# Mutating a minibinder against a universal stress protein

The target, a universal stress protein from Falsigemmobacter intermedius: MPQSDAGSVSEIAVSLVSDDPEKLQSRLLDQATVIAASLRLPLRLLNIWHLPEKHILRSTRVKARDEEIRARLHHQREVARAGVDRLRKDRPQLKAVIDLEGSPHRALAGYLADRTGVLTLISPPPQRIPGSARWLPDLHAGCRSPLLILP

The starting design, a 93-residue minibinder: MKEIKFKFSDEAAKLAKRIADVLSEQVAEKSKSGSFKKRKFEVDIEVVDDSDLPHLMPKLEKDDPNTIILIFRTEDDKNKVRYVTVRLELKPD

Predicted starting complex, target first:
Amino acid sequence: MPQSDAGSVSEIAVSLVSDDPEKLQSRLLDQATVIAASLRLPLRLLNIWHLPEKHILRSTRVKARDEEIRARLHHQREVARAGVDRLRKDRPQLKAVIDLEGSPHRALAGYLADRTGVLTLISPPPQRIPGSARWLPDLHAGCRSPLLILP
Amino acid sequence: MKEIKFKFSDEAAKLAKRIADVLSEQVAEKSKSGSFKKRKFEVDIEVVDDSDLPHLMPKLEKDDPNTIILIFRTEDDKNKVRYVTVRLELKPD
């Protein structure tokens, strides 16, 4: 990668959302792997897992106890890790996995807030309508790393 | 593309072309036929600000795997946020 002033790329990251179909996650990971290998840059997998708030709000008019909430969060984390382990099984070049918790765009924005040179591959959320003008600027508020968006 | 206004413009274009070549080769490798036209990504580079980002969003209205957008966030001399966008479209020959 040639040196540039403030925008050199030194690392590839791929942002995978655990709730997305495994086929879509696998495709994005394959693309990131090929790009990282061709550019001879390290690749990091950002494994974003998200607790659907709807499950907590749907507990039957009875307020969920803290123990039940923690158990559900732990379960969701274990499911997300198992999904990543399946994706890594056939991809020995994938050496670094970083678990991020939260809504996908906010979790990613938090990760990138003080990082530069991390070309990050993302896919738009499936329910996002092109023409929702704020998700992209909101993601990039305050960060300087480039994004590669794969619809 | 004015190089002086945006320090990344030439390097962003080089990076975009490199990425386009890589993805074009991946598409060719996964093709069942060894005897079809090689498809290429066309590269279009624009510099936009926050108010212009909605112009990019109609191109994402389709769930179109043939369109890739690379976005660099930067600031101009007046601390106004700018985006250097590089759009790649996979076209048939």

The site centres on a hydrophobic target strand, L147 to L150, which pairs with the binder's second strand. Beside it, the binder's first helix lies against a target helix carrying V34, I35, S38 and L39, while its second helix meets the target stretch from A133 to P137.

All structures and binding effects here come from computation, not measurement. Each variant is made from the current lead, initially the starting design, and compared with it.

## Variant 1

Does F8→Y strengthen the binder's hold on the target? No, predicted binding stays roughly where it was, and the current lead stands. F8, in a binder loop, only grazes the target's S4 and A6. Tyrosine makes no lasting contact, so its added hydroxyl seems to have no partner.

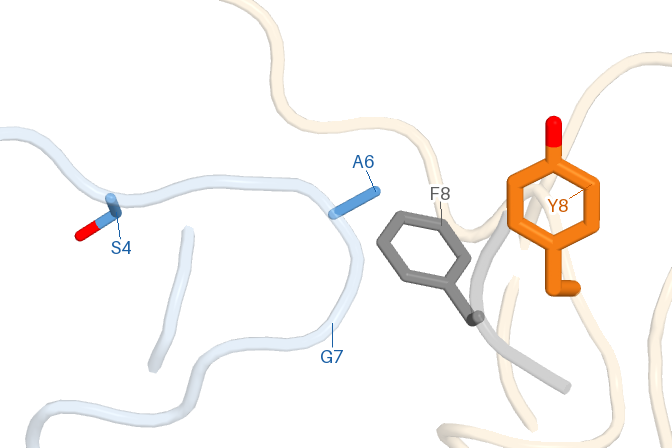
F8→Y beside the target's S4, A6 and G7, with the old side chain in gray, the new one in orange and target residues in blue. The close-ups each come from a single predicted structure, whose polar contacts are dashed; the text goes by what most predictions agree on, which may be fewer bonds.

## Variant 2

Would you keep the R73→L variant or drop it? Drop it; predicted binding suffers. R73, on the binder's second strand, sits near the target's R144, another positive charge. Leucine removes that apparent repulsion and rests against the target's H140 and L147. But the binder also shifts, with contacts gained and lost elsewhere, which suggests that the arginine helps set its position.

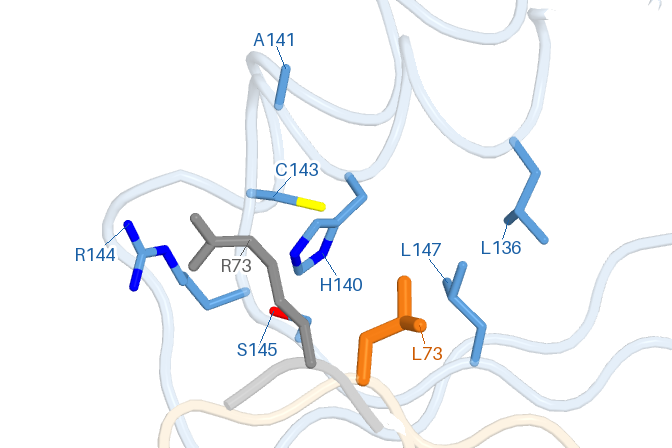
R73→L with the target's H140, R144 and L147.

## Variant 3

Does the binder bind the target better with R73→N? No, it is predicted to bind worse, so R73 stays. Asparagine lies against the target's R144 and hydrogen-bonds to the backbone of C143 and R144, yet the binder moves again. A nonpolar and a polar replacement both lose, so arginine's length or charge may matter more than the nearby like charge costs.

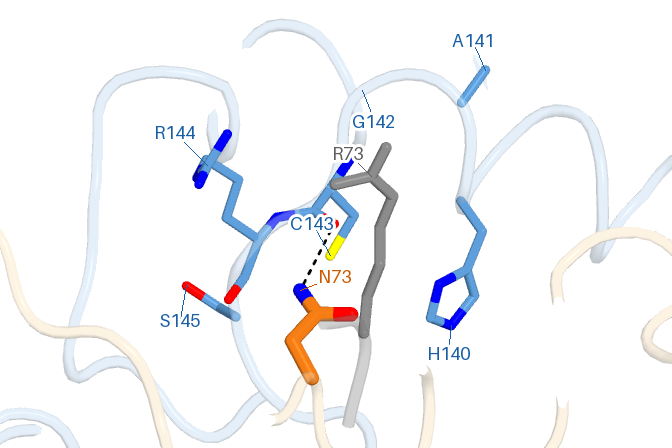
R73→N with the target's H140, C143 and R144.

## Variant 4

Does the M57→N variant hold onto the target as well as before? Yes, about as well in the model, leaving the current lead in place. M57, in the binder's second helix, touches the target's L136. Asparagine instead leans on W135 and hydrogen-bonds to it and to the backbone of A133, while the binder's L56 takes up contact with L136. The exchange appears to break even.

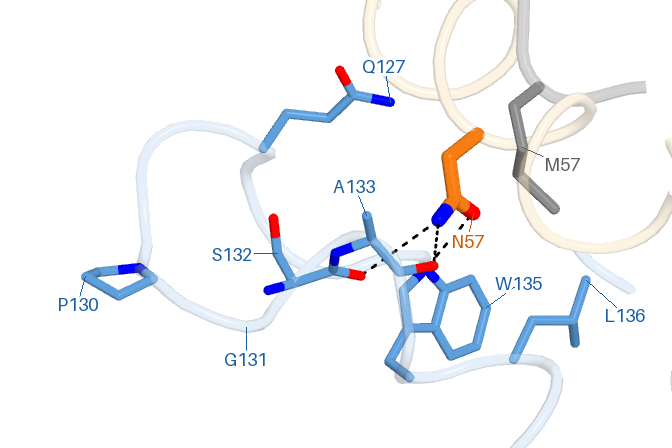
M57→N with the target's A133, W135 and L136.

## Variant 5

Does L70→E tighten the binder's grip? No, predicted binding gets far weaker, and the mutation is discarded. L70, on the binder's second strand, lies against the target's L148. Glutamate still reaches L148, but brings a charge to a hydrophobic surface. The likely cost is stripping water from a carboxylate with no partner to compensate.

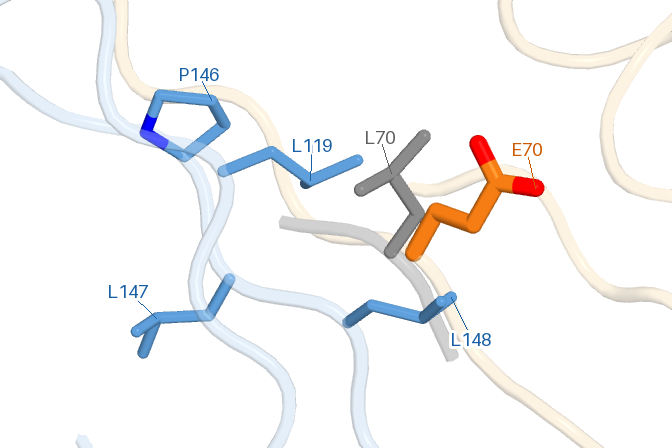
L70→E with the target's L119, P146, L147 and L148.

## Variant 6

Would you keep T67→M or drop it? Either would do; predicted binding hardly shifts, and the current lead retains threonine. T67, in the loop before the binder's second strand, brushes the target's I149 and P151. Methionine only skims P151, so its extra hydrophobic length apparently finds little to cover.

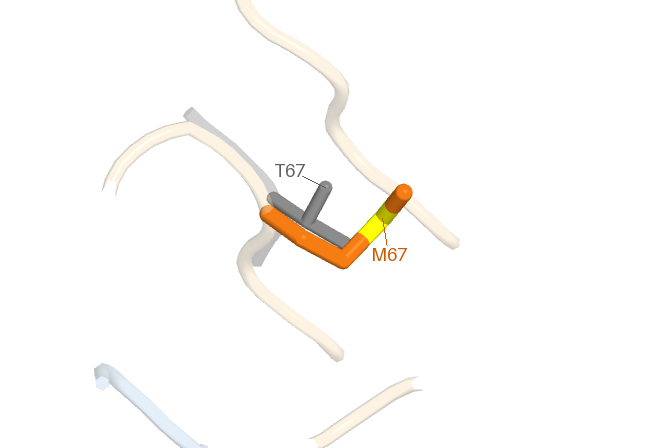
T67→M, with no target residue close enough to be drawn.

## Variant 7

Does the binder bind better with L15→F? No, about the same by prediction, so L15 remains. This residue of the binder's first helix contacts the target's L39. Phenylalanine keeps that contact and extends to A6, V9 and L119. Meanwhile, the binder's L23 loses the target's Q31 and its P54 loses A133, which may offset the wider reach.

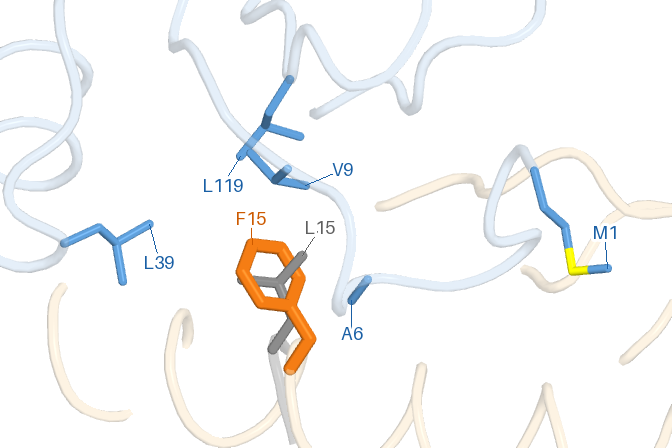
L15→F with the target's A6, V9, L39 and L119.

## Variant 8

Does the I71→V variant hold on as well as before? Yes, the computed hold is about equal, and the current lead is unchanged. The binder's I71 touches the target's L136 and I149 and makes a backbone hydrogen bond with L147. The shorter valine loses those side-chain contacts but keeps the bond. Since both residues suit a strand, preserving the pairing may be what counts.

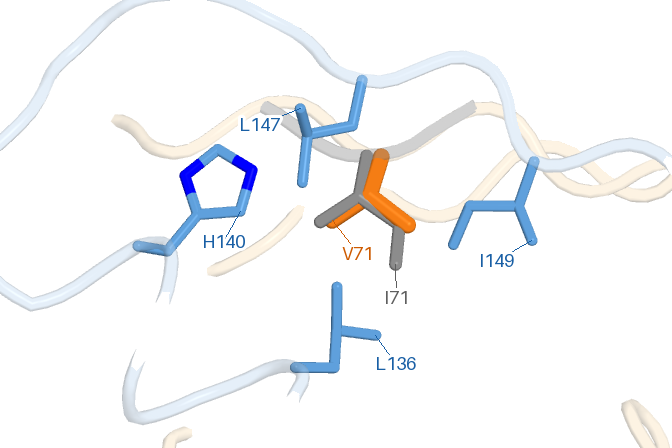
I71→V with the target's L136, L147 and I149.

## Variant 9

Does K78→N strengthen binding? No, the prediction stays roughly level, and the mutation is not carried forward. Neither lysine nor asparagine in this binder loop makes a persistent contact with the target, so removing the charge probably changes little at the interface.

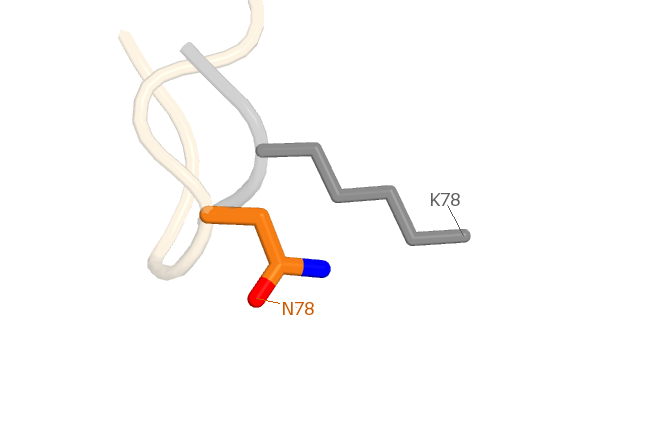
K78→N, with the old binder laid onto the new pose and no target residue near enough to be drawn.

## Variant 10

Would you keep M57→W or drop it? It makes little difference to predicted binding, so the current lead keeps methionine. Tryptophan rests on the target's L136 just as methionine does, and its large ring gains no new partner. Together with the asparagine result, this suggests a position that tolerates very different sizes and polarities.

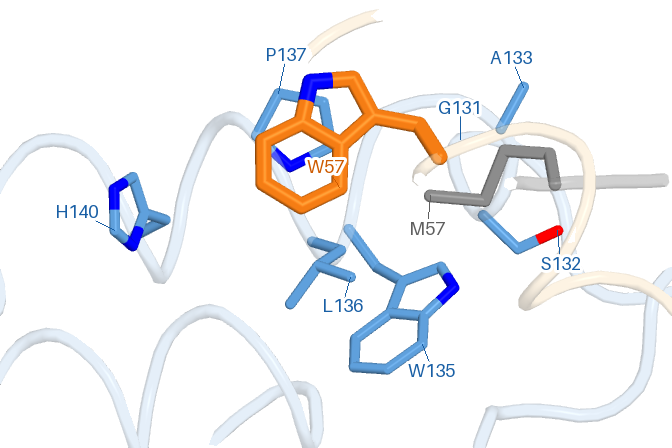
M57→W with the target's W135, L136 and P137.

## Variant 11

Does the binder bind better with P54→A? Yes, it is predicted to bind better, and this variant becomes the current lead. P54, in the binder's second helix, touches the target's A133, whereas alanine has no stable target contact in this model. The contacts therefore do not explain the gain. One possibility is a better-formed helix, since alanine favors helices and restores the backbone NH that proline lacks.

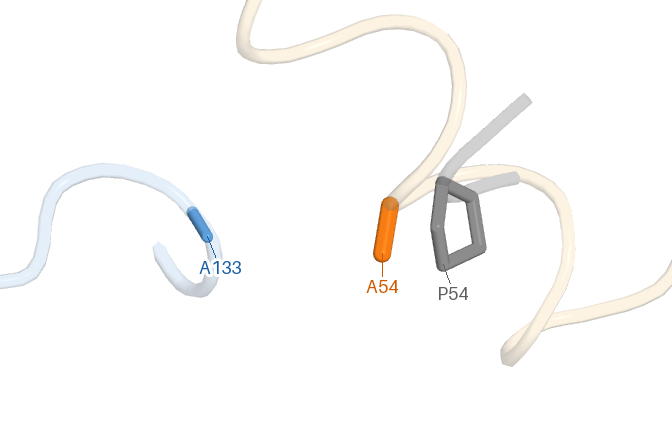
P54→A beside the target's A133.

## Variant 12

Does the F72→N variant hold on as well as the current lead? No, it is expected to hold less well, so F72 stays. On the binder's second strand, F72 lies against the target's P146, and aromatic rings pair well with proline. Asparagine still touches P146 but offers a smaller, polar surface, which probably explains the loss. The binder's Y83 also loses the target's H140, and new hydrogen bonds from the binder's R73 to the target backbone do not make up the difference.

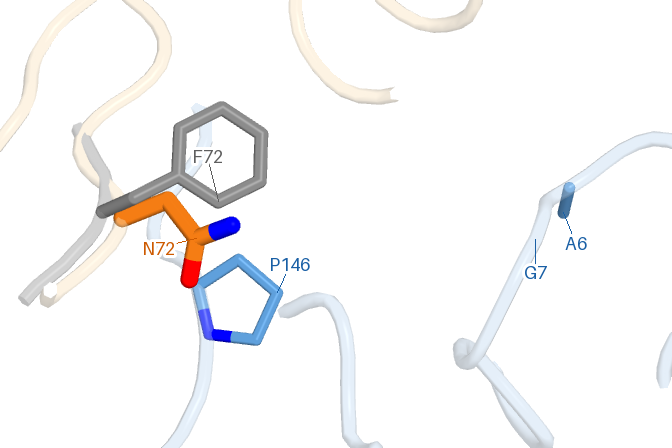
F72→N with the target's A6, G7 and P146.

## Variant 13

Does R18→M strengthen the binder's hold? No, predicted binding weakens, and arginine is retained. Both side chains reach from the binder's first helix to the target's L39, so the contacts give no direct explanation. In the starting model, however, R18 also hydrogen-bonds to the backbone of the target's S38. Methionine can mimic arginine's nonpolar stem but not its polar tip, which may be what is missing.

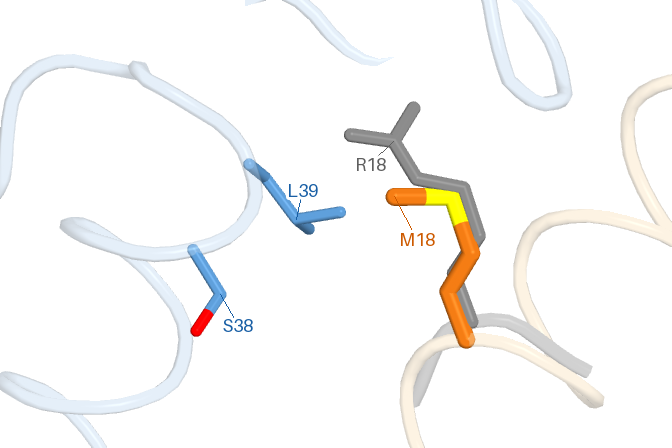
R18→M with the target's S38 and L39.

## Variant 14

Would you keep Q26→R or drop it? Drop it; computed binding suffers. Q26, in the binder's first helix, lightly touches the target's D30, Q31 and V34. Arginine settles against V34 but forms no salt bridge with D30, and the binder's I71 loses contact with the target's I149. An unpaired charge beside valine may be a poor fit.

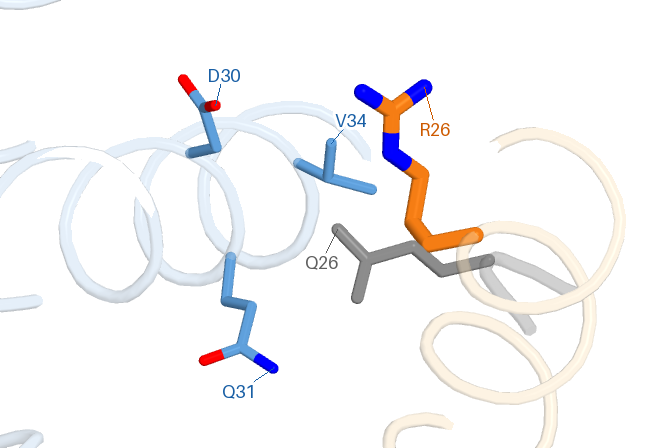
Q26→R with the target's D30, Q31 and V34.

## Variant 15

Does the binder bind better with I68→P? Yes, the model has it binding better, and it becomes the current lead, with A54 still in place. I68, in the loop entering the binder's second strand, contacts the target's L148 and L150. Proline keeps L150 and trades L148 for P151. Elsewhere, the binder's Q26 gains the target's V34, while its L15, L23 and I71 lose some contact. Proline may help by stiffening the loop just where strand pairing begins.

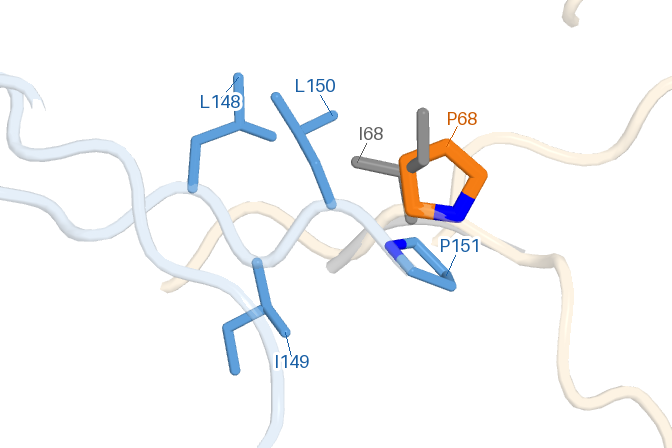
I68→P with the target's L148, L150 and P151.

## Variant 16

Does the L53→Y variant hold on as well as before? Yes, about as well by prediction, so the current lead keeps leucine. L53, in the binder's second helix, lies against the target's L136 and P137. Tyrosine preserves both contacts and also touches and hydrogen-bonds to H140. The bond brings no evident gain, perhaps because it replaces similar bonds to water.

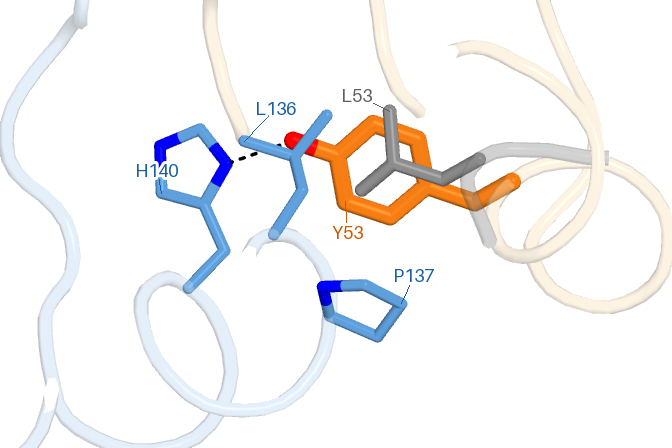
L53→Y with the target's L136, P137 and H140.

## The final design

The best design overall carries P54→A + I68→P: MKEIKFKFSDEAAKLAKRIADVLSEQVAEKSKSGSFKKRKFEVDIEVVDDSDLAHLMPKLEKDDPNTPILIFRTEDDKNKVRYVTVRLELKPD

It is predicted to bind far better than the starting design, and its interface is modelled with confidence. In this model, the binder's A54 touches the target's P137, and its D50 forms a salt bridge with the target's R134.

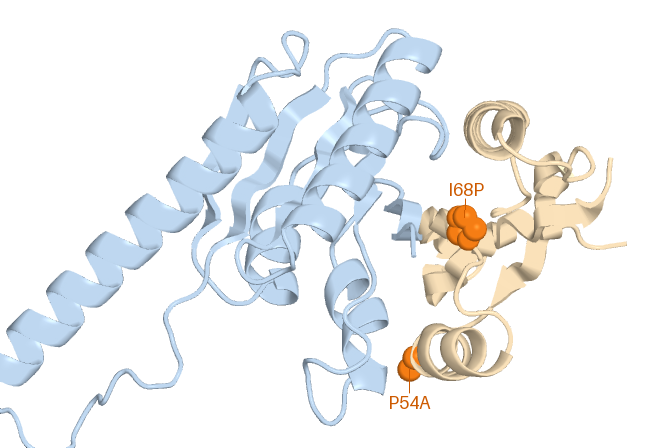
The whole final complex, with the target in pale blue, the binder in pale orange and the side chains changed by P54→A + I68→P as orange spheres.

## What this target wants from a binder

The predictions favor a binder strand whose residues 69 and 71 pair with the backbone of the target's I149 and L147. Along it, they favor leucine at 70 against the target's L148 and phenylalanine at 72 against its P146, while isoleucine or valine serves at 71. Proline at 68 suits the approach to the strand, beside the target's L150 and P151.

In the binder's first helix, hydrophobic residues at 15, 19 and 22 cover the target's L39, L148, V34 and I35, and arginine is preferred at 18, near the target's S38. In the second helix, the models favor alanine over proline at 54, accept leucine or tyrosine at 53 against the target's L136 and P137, and allow considerable freedom at 57.

The predictions weigh most heavily against a negative charge at binder position 70. They also discourage a small polar residue at 72, methionine at 18, arginine at 26, and replacing R73 with leucine or asparagine merely to relieve a like charge. Extra contacts alone are no promise of better predicted binding.